# Editing an antibody Fv against a helix-turn-helix protein

A surface that mixes positive charge, small polar groups and a little exposed hydrocarbon poses an awkward chemical problem. A binder must replace the water it strips from the polar atoms while fitting closely against the nonpolar ones. The target here, a DNA-binding helix-turn-helix protein from Erysipelotrichales, presented such a surface. Every structure and binding outcome below was predicted by computation, and none was measured.

Target sequence: MATKKDFIDIIASKMEMMNITQTELAKKVGVSRRSMSSYMCKISEPSLETLARICKVCELDFNYIFGIIANEECISDLFLKQDEMQLVKLYRELDDVQKNKFIEVAESLNSVLKK

Starting Fv: VH: EVQLVQSGAEVKKPGASVKVSCKASGYTFTKKYMYWVRQAPGQGLEWIGEILAEDGDKNFNEKFKSRATLTVDTSTSTAYLELSSLRSEDTAVYYCARYGAPDYWGQGTLVTVSS VL: DIQMTQSPSSLSASVGDRVTITCKASQNIGKGLAWFQQKPGKAPKGLIYSASKRDSGVPSRFSGSGSGTDFTLTISSLQPEDFATYYCQQQSSDPLTFGQGTKVEIK

Backbone model:
Amino acid sequence: MATKKDFIDIIASKMEMMNITQTELAKKVGVSRRSMSSYMCKISEPSLETLARICKVCELDFNYIFGIIANEECISDLFLKQDEMQLVKLYRELDDVQKNKFIEVAESLNSVLKK
Amino acid sequence: EVQLVQSGAEVKKPGASVKVSCKASGYTFTKKYMYWVRQAPGQGLEWIGEILAEDGDKNFNEKFKSRATLTVDTSTSTAYLELSSLRSEDTAVYYCARYGAPDYWGQGTLVTVSS
Amino acid sequence: DIQMTQSPSSLSASVGDRVTITCKASQNIGKGLAWFQQKPGKAPKGLIYSASKRDSGVPSRFSGSGSGTDFTLTISSLQPEDFATYYCQQQSSDPLTFGQGTKVEIK
């Protein structure tokens, strides 16, 4: 599970998925490459404003990343894996009747898979 | 654990070139700057420049920029410093170091330039 | 270039003494300062990064402080194995620059 320093690892993973290098991120965020390197090496921490800009560029939820920094137990429970988020997004597209049917089908499927 | 293992000592004549290698292990080679420092006998430390293997970003001390070449081979996790047009004042121990928290240093490579 | 000035250039001290080494930057470097220990014939070894953060393998008698332009490395109780030359390095802007070093000799 993520530790206080792991928010940099989450950012690094997202940069790799988006094919953004450290030097590109520094330019988009408006910090020097030396500052960005220091953040990525966990030597120094970005300001809240810089972190918000990093999250915007990396398409990361600032509140989620801030929860990692604060090491809050309940925020770590809100962390969804990418496949879990995909499921939540599909569910949220449904109306109330469809959501009920979705849950019914999911419960039935779980019963079969857990056997 | 981080380890930086450098090539062996070199003896060169003035006007020649030298190429020092630094093989890295114990961290993700592409994600952190590798920098080079030299130390003349009985003297302090002098930063030469750095390279990021991720995108080939290079930054030099202006004193060395015209004569120093920094390269990497990501398949072997090896960084190289090549210094051309050698002079007797280039006699020094050359170190590679990985920028991080903390920095880790190679064992050093003695380059002797003599007639 | 940012010039780093260490004081003193050398010192002699006894085992158990408190040793203080200072490093002054020619301009504001925030907390972008590292301290290194170098023993004769060896590569430098990191002691302190980010002005005050100690490597986990570094004895607690070593401490760093400061921000901006004025920085201090303190050895609270000097041990025989602390004979070495100590360097500060600014890691704020290029070129990265070192202080001239402080040689600590044990009586």

Binder residues are marked HC (heavy chain) or LC (light chain), and unmarked residues belong to the target. Numbering is sequential along each chain.

In the starting model, CDR-H2 met T21, Q22 and T23, while HC E50 and LC D94 formed salt bridges with R33 and R34. CDR-H1, CDR-H3 and CDR-L2 reached the stretch from S37 to I43. This Fv was the first running best.

## HC Y99E

HC Y99, in CDR-H3, packed against S37, C41 and I43 and hydrogen-bonded to S38. The bottom line on HC Y99E was no appreciable change in predicted binding, so the running best stood. The glutamate touched C41 and hydrogen-bonded to S37, which may have offset the ring's lost contacts.

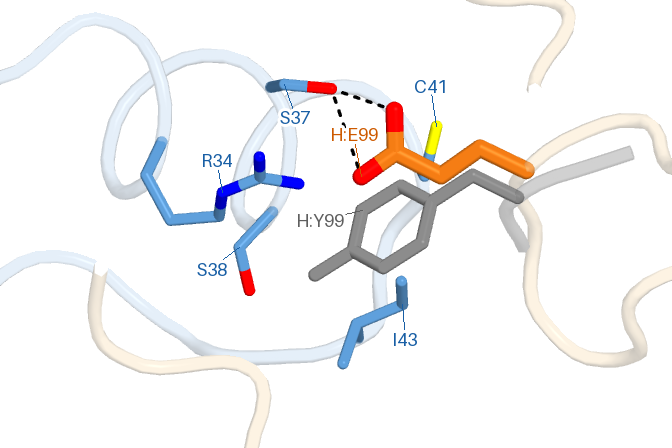
HC Y99E beside R34, S37, S38, C41 and I43, with the old side chain gray, the new one orange and target residues blue. The close-ups each come from a single predicted structure, whose polar contacts are dashed; some don't hold up in repeat predictions, and the text doesn't count them.

## HC L52A + HC N59S

In CDR-H2, HC L52 grazed Q22, and HC N59 lay against R33 and hydrogen-bonded to it. When introduced together, the edits severely impaired predicted binding. No reliable complex emerged. Both side chains had shrunk, perhaps loosening the loop's fit, but their effects could not be separated.

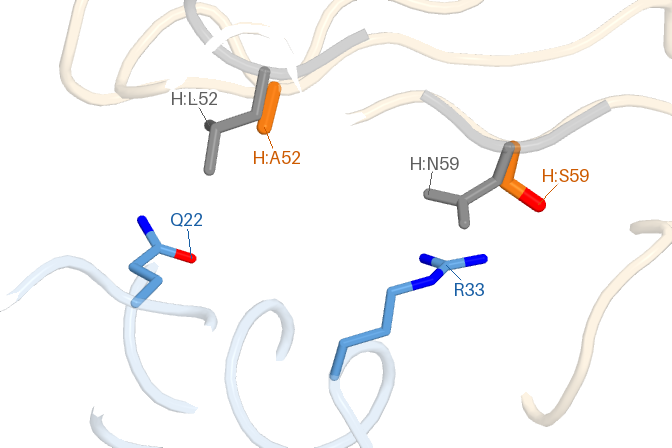
HC L52A + HC N59S laid onto the earlier pose, with Q22 and R33.

## LC Q91W

LC Q91, in CDR-L3, made only glancing contact with R34. Compared with the running best, the design carrying LC Q91W showed a large loss of predicted affinity. Its placement was uncertain, but a rigid indole may have crowded the region where R34 met its acidic partners.

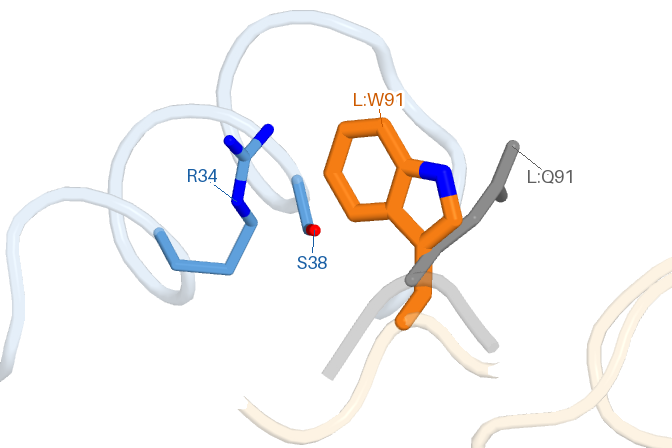
LC Q91W laid onto the earlier pose, with R34 and S38.

## HC D57W + LC S93Y

HC D57 rested against T23, and LC S93 brushed R34. With both aromatic replacements in place, predicted binding fell. The model settled on no dependable arrangement. Added bulk or the loss of an acid near the target's arginines could have been responsible.

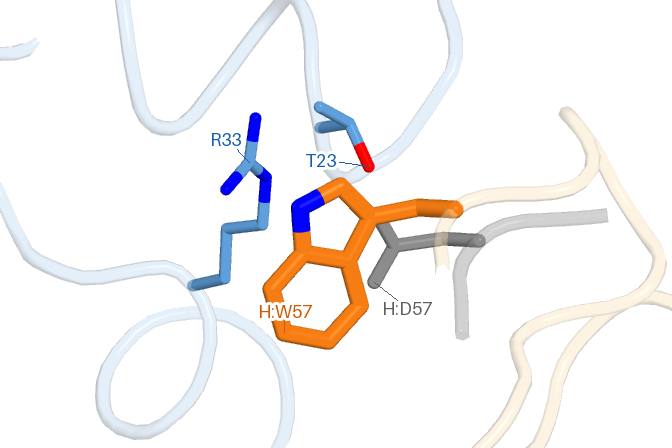
HC D57W with T23 and R33.

## HC K32T + HC D55S

HC K32, in CDR-H1, packed against C41, while HC D55 hydrogen-bonded to T21 and T23. The predicted call on this pair was greatly reduced binding. New contacts could not be assigned. Threonine lacks lysine's reach and serine is a poorer acceptor than a carboxylate, so either edit might have hurt.

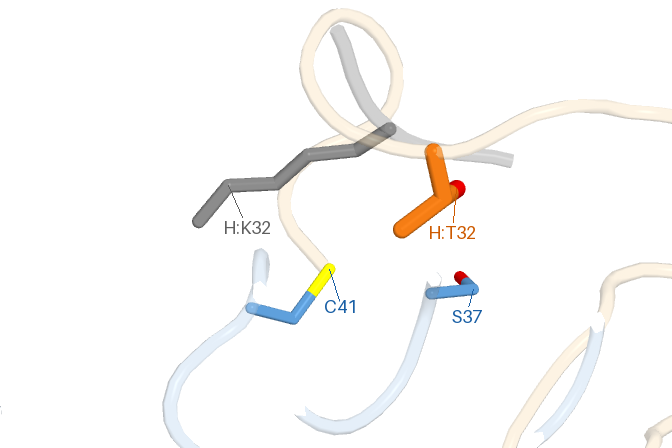
HC K32T with S37 and C41.

## HC Y99D + LC L96F

The HC Y99 ring covered S37, C41 and I43, and LC L96 lay against R34. The bottom line on these edits was far poorer predicted binding. The complex was unresolved, but the pair had removed a ring from one contact and added bulk at another, and either could have spoiled the fit.

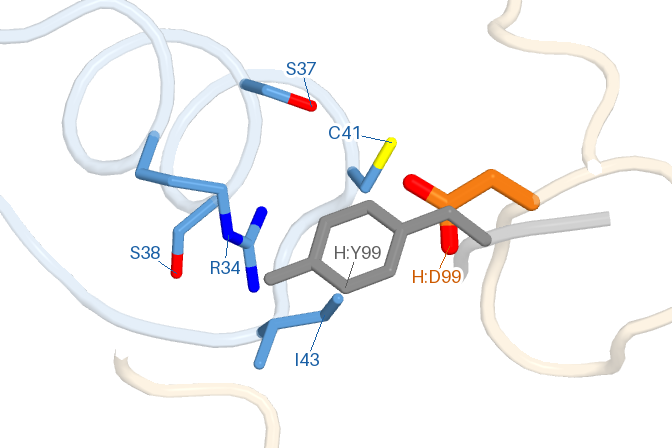
HC Y99D, from the paired design, with R34, S37, S38, C41 and I43.

## HC Y99D

Here aspartate alone replaced HC Y99, the partner of S37, S38, C41 and I43. When introduced into the running best, it impaired predicted binding and left no trustworthy pose. Glutamate had been tolerated, so charge alone was an unlikely cause; aspartate was perhaps too short to make compensating contacts. The steeper loss in the preceding design suggested that LC L96F had added harm of its own.

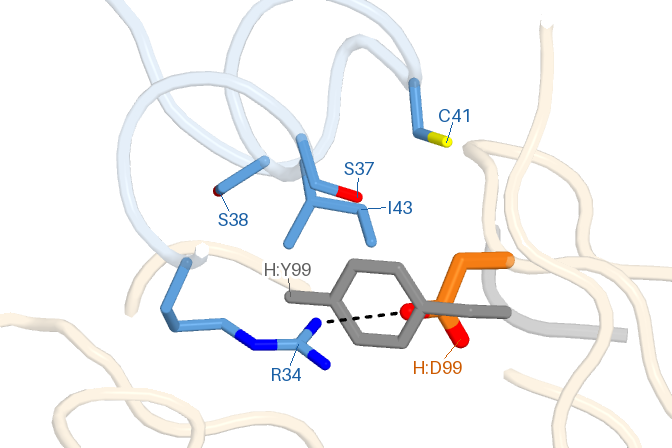
HC Y99D with R34, S37, S38, C41 and I43.

## HC Y33E + HC A101D

HC Y33 packed against S37, and HC A101 lightly touched C41, K42 and I43. Compared with the running best, the doubly edited design showed a large loss of predicted affinity. It could not be placed with confidence. Acids might seem suited to a basic target, but burying a carboxylate without a well-positioned partner is costly, and that may have happened at either position.

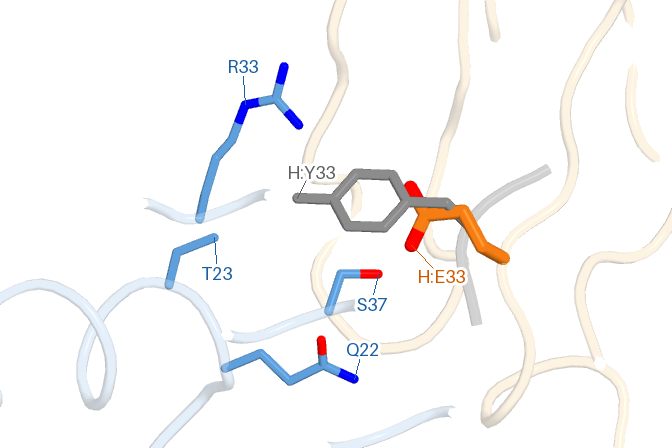
HC Y33E laid onto the earlier pose, with Q22, T23, R33 and S37.

## HC E54Q + HC Y99F

HC E54 lay against T21 and hydrogen-bonded to the Q22 backbone, while the HC Y99 hydroxyl was available to bond with S38. With both edits in place, predicted binding fell sharply. No convincing complex remained. The pair had removed a charge and a hydroxyl while largely preserving shape, which suggested a polar cause without identifying the edit responsible.

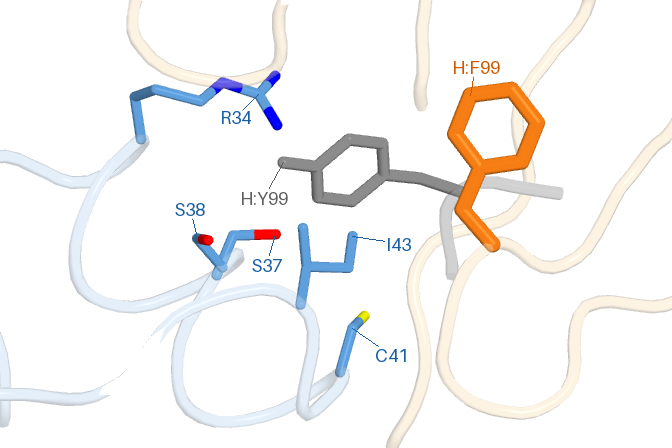
HC Y99F, from the paired design, with R34, S37, S38, C41 and I43.

## HC L52T

HC L52 had only its marginal contact with Q22. The predicted call on threonine here was much weaker binding, with no well-defined pose. So faint a contact did not explain the loss. Leucine may have supported the shape of CDR-H2, which would also fit the earlier result with alanine.

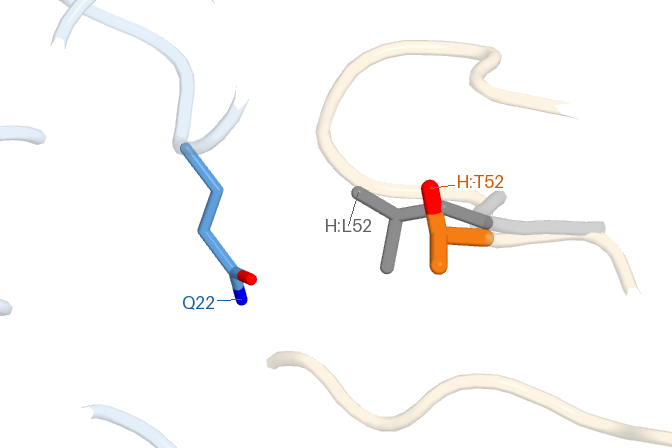
HC L52T laid onto the earlier pose, with Q22.

## HC K32Y

This edit put a ring where HC K32 had packed against C41. The bottom line on HC K32Y was far poorer predicted binding. The binder's position became uncertain. Like threonine before it, tyrosine lacked the charge and flexible chain of lysine, and either property may have mattered.

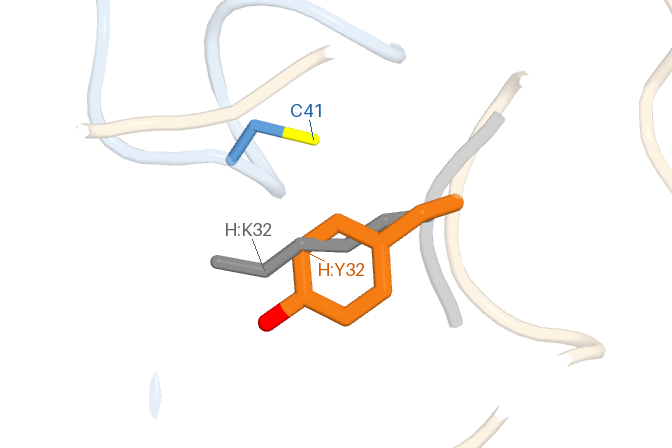
HC K32Y with C41.

## LC G32M

LC G32, in CDR-L1, had no lasting contact with the target. When introduced into this binder, LC G32M improved predicted binding, and the design became the running best. The methionine packed against I43. Its flexible, nonpolar chain probably covered exposed hydrocarbon without displacing an existing contact.

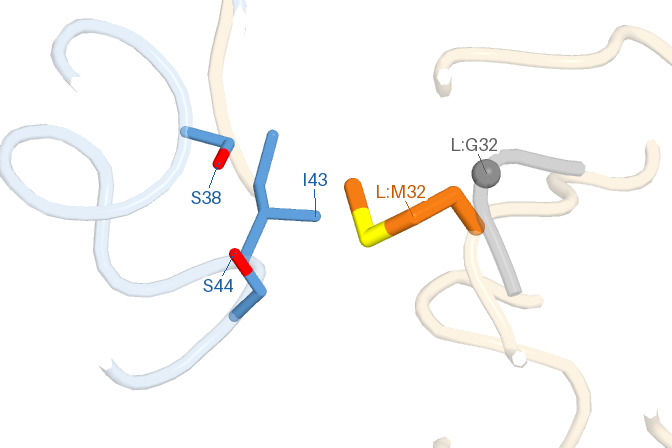
LC G32M with S38, I43 and S44.

## HC E50K + HC D55Y

HC E50 formed salt bridges with R33 and R34, and HC D55 hydrogen-bonded to T21 and T23. Compared with the new running best, this design showed a large loss of predicted affinity. No credible pose was found. Lysine facing arginines would be repulsive, and tyrosine could hardly reproduce the compact hydrogen bonding of aspartate, though neither edit was tested alone.

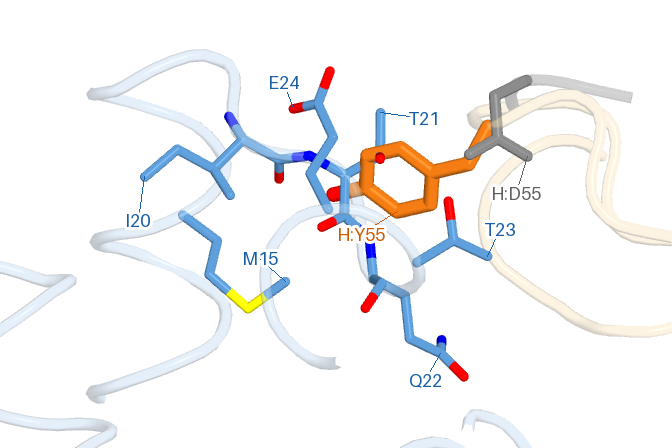
HC D55Y laid onto the earlier pose, with M15, I20, T21, Q22, T23 and E24.

## HC T28K + HC Y99F

HC T28, in CDR-H1, made no steady target contact. HC Y99 still packed against S37, C41 and I43, but in the running best it no longer bonded to S38. With both edits in place, predicted binding rose, and this design became the running best.

HC F99 kept the same packing, and HC K28 just reached E16. Shedding an unpaired hydroxyl or gaining a weak charge attraction could have helped, and neither edit was isolated. The result cast suspicion on HC E54Q in the earlier pairing with HC Y99F, although that design had also lacked LC M32.

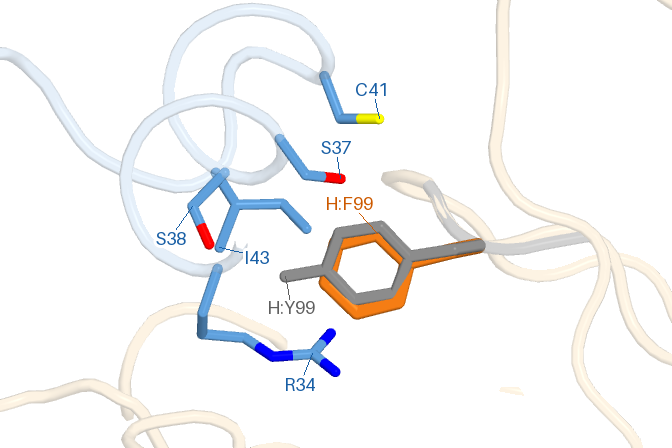
HC Y99F, from the design with HC T28K, beside R34, S37, S38, C41 and I43.

## LC Y49W

LC Y49, a framework residue, packed against I43. The predicted call on LC Y49W was reduced binding, so the running best stood. Tryptophan still touched I43. Elsewhere, HC K32 gained a hydrogen bond to the M40 backbone, HC A101 a backbone hydrogen bond with C41, and HC E50 a salt bridge with R33. These gains did not explain the loss, and showed that extra contacts need not make a better design.

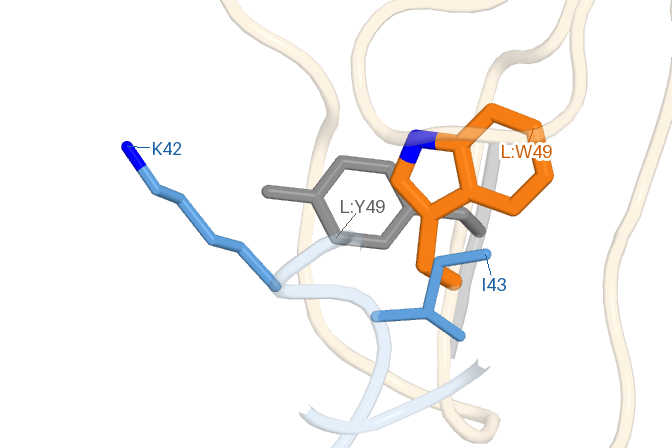
LC Y49W with K42 and I43.

## What the predictions favor

The best design overall carried HC T28K + HC Y99F + LC G32M. Its predicted binding was far better than that of the starting Fv, and its interface was modelled with moderate confidence.

Final Fv: VH: EVQLVQSGAEVKKPGASVKVSCKASGYKFTKKYMYWVRQAPGQGLEWIGEILAEDGDKNFNEKFKSRATLTVDTSTSTAYLELSSLRSEDTAVYYCARFGAPDYWGQGTLVTVSS VL: DIQMTQSPSSLSASVGDRVTITCKASQNIGKMLAWFQQKPGKAPKGLIYSASKRDSGVPSRFSGSGSGTDFTLTISSLQPEDFATYYCQQQSSDPLTFGQGTKVEIK

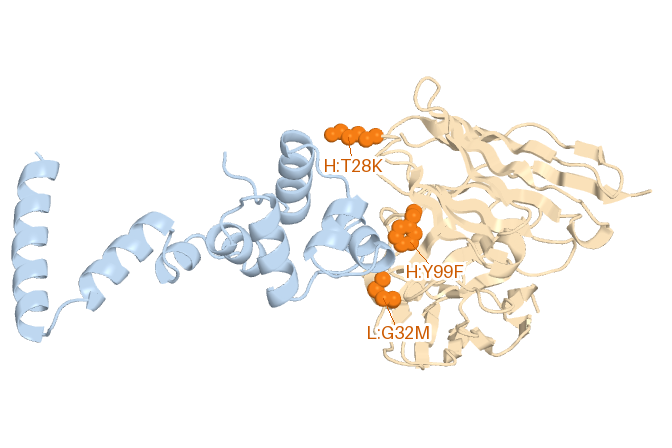
The final complex, with the target pale blue, the binder pale orange and side chains that differ from the start as orange spheres.

The predictions favored a binder matched to each part of the site. At T21, Q22 and T23, that meant hydrogen-bond acceptors at HC E54 and HC D55, supported by the HC K31 backbone. At the arginines, it meant HC D57 and HC N59 facing R33, and HC E50 and LC D94 facing R34, with LC L96 packed alongside.

From S37 to I43, the favored side chains were mainly aromatic or nonpolar: HC Y33, HC F99 and LC Y49, with LC S50 bonding to the I43 backbone. Methionine at LC 32 was the only edit to improve predicted binding alone, although its I43 contact was not among those seen in the final model.

The predictions argued against added bulk near R34, tryptophan at LC 49, aspartate at HC 99, and designs that stripped acids from CDR-H2. They also favored keeping HC L52, HC K32 and LC Q91, whose modest contacts understated the predicted cost of replacing them.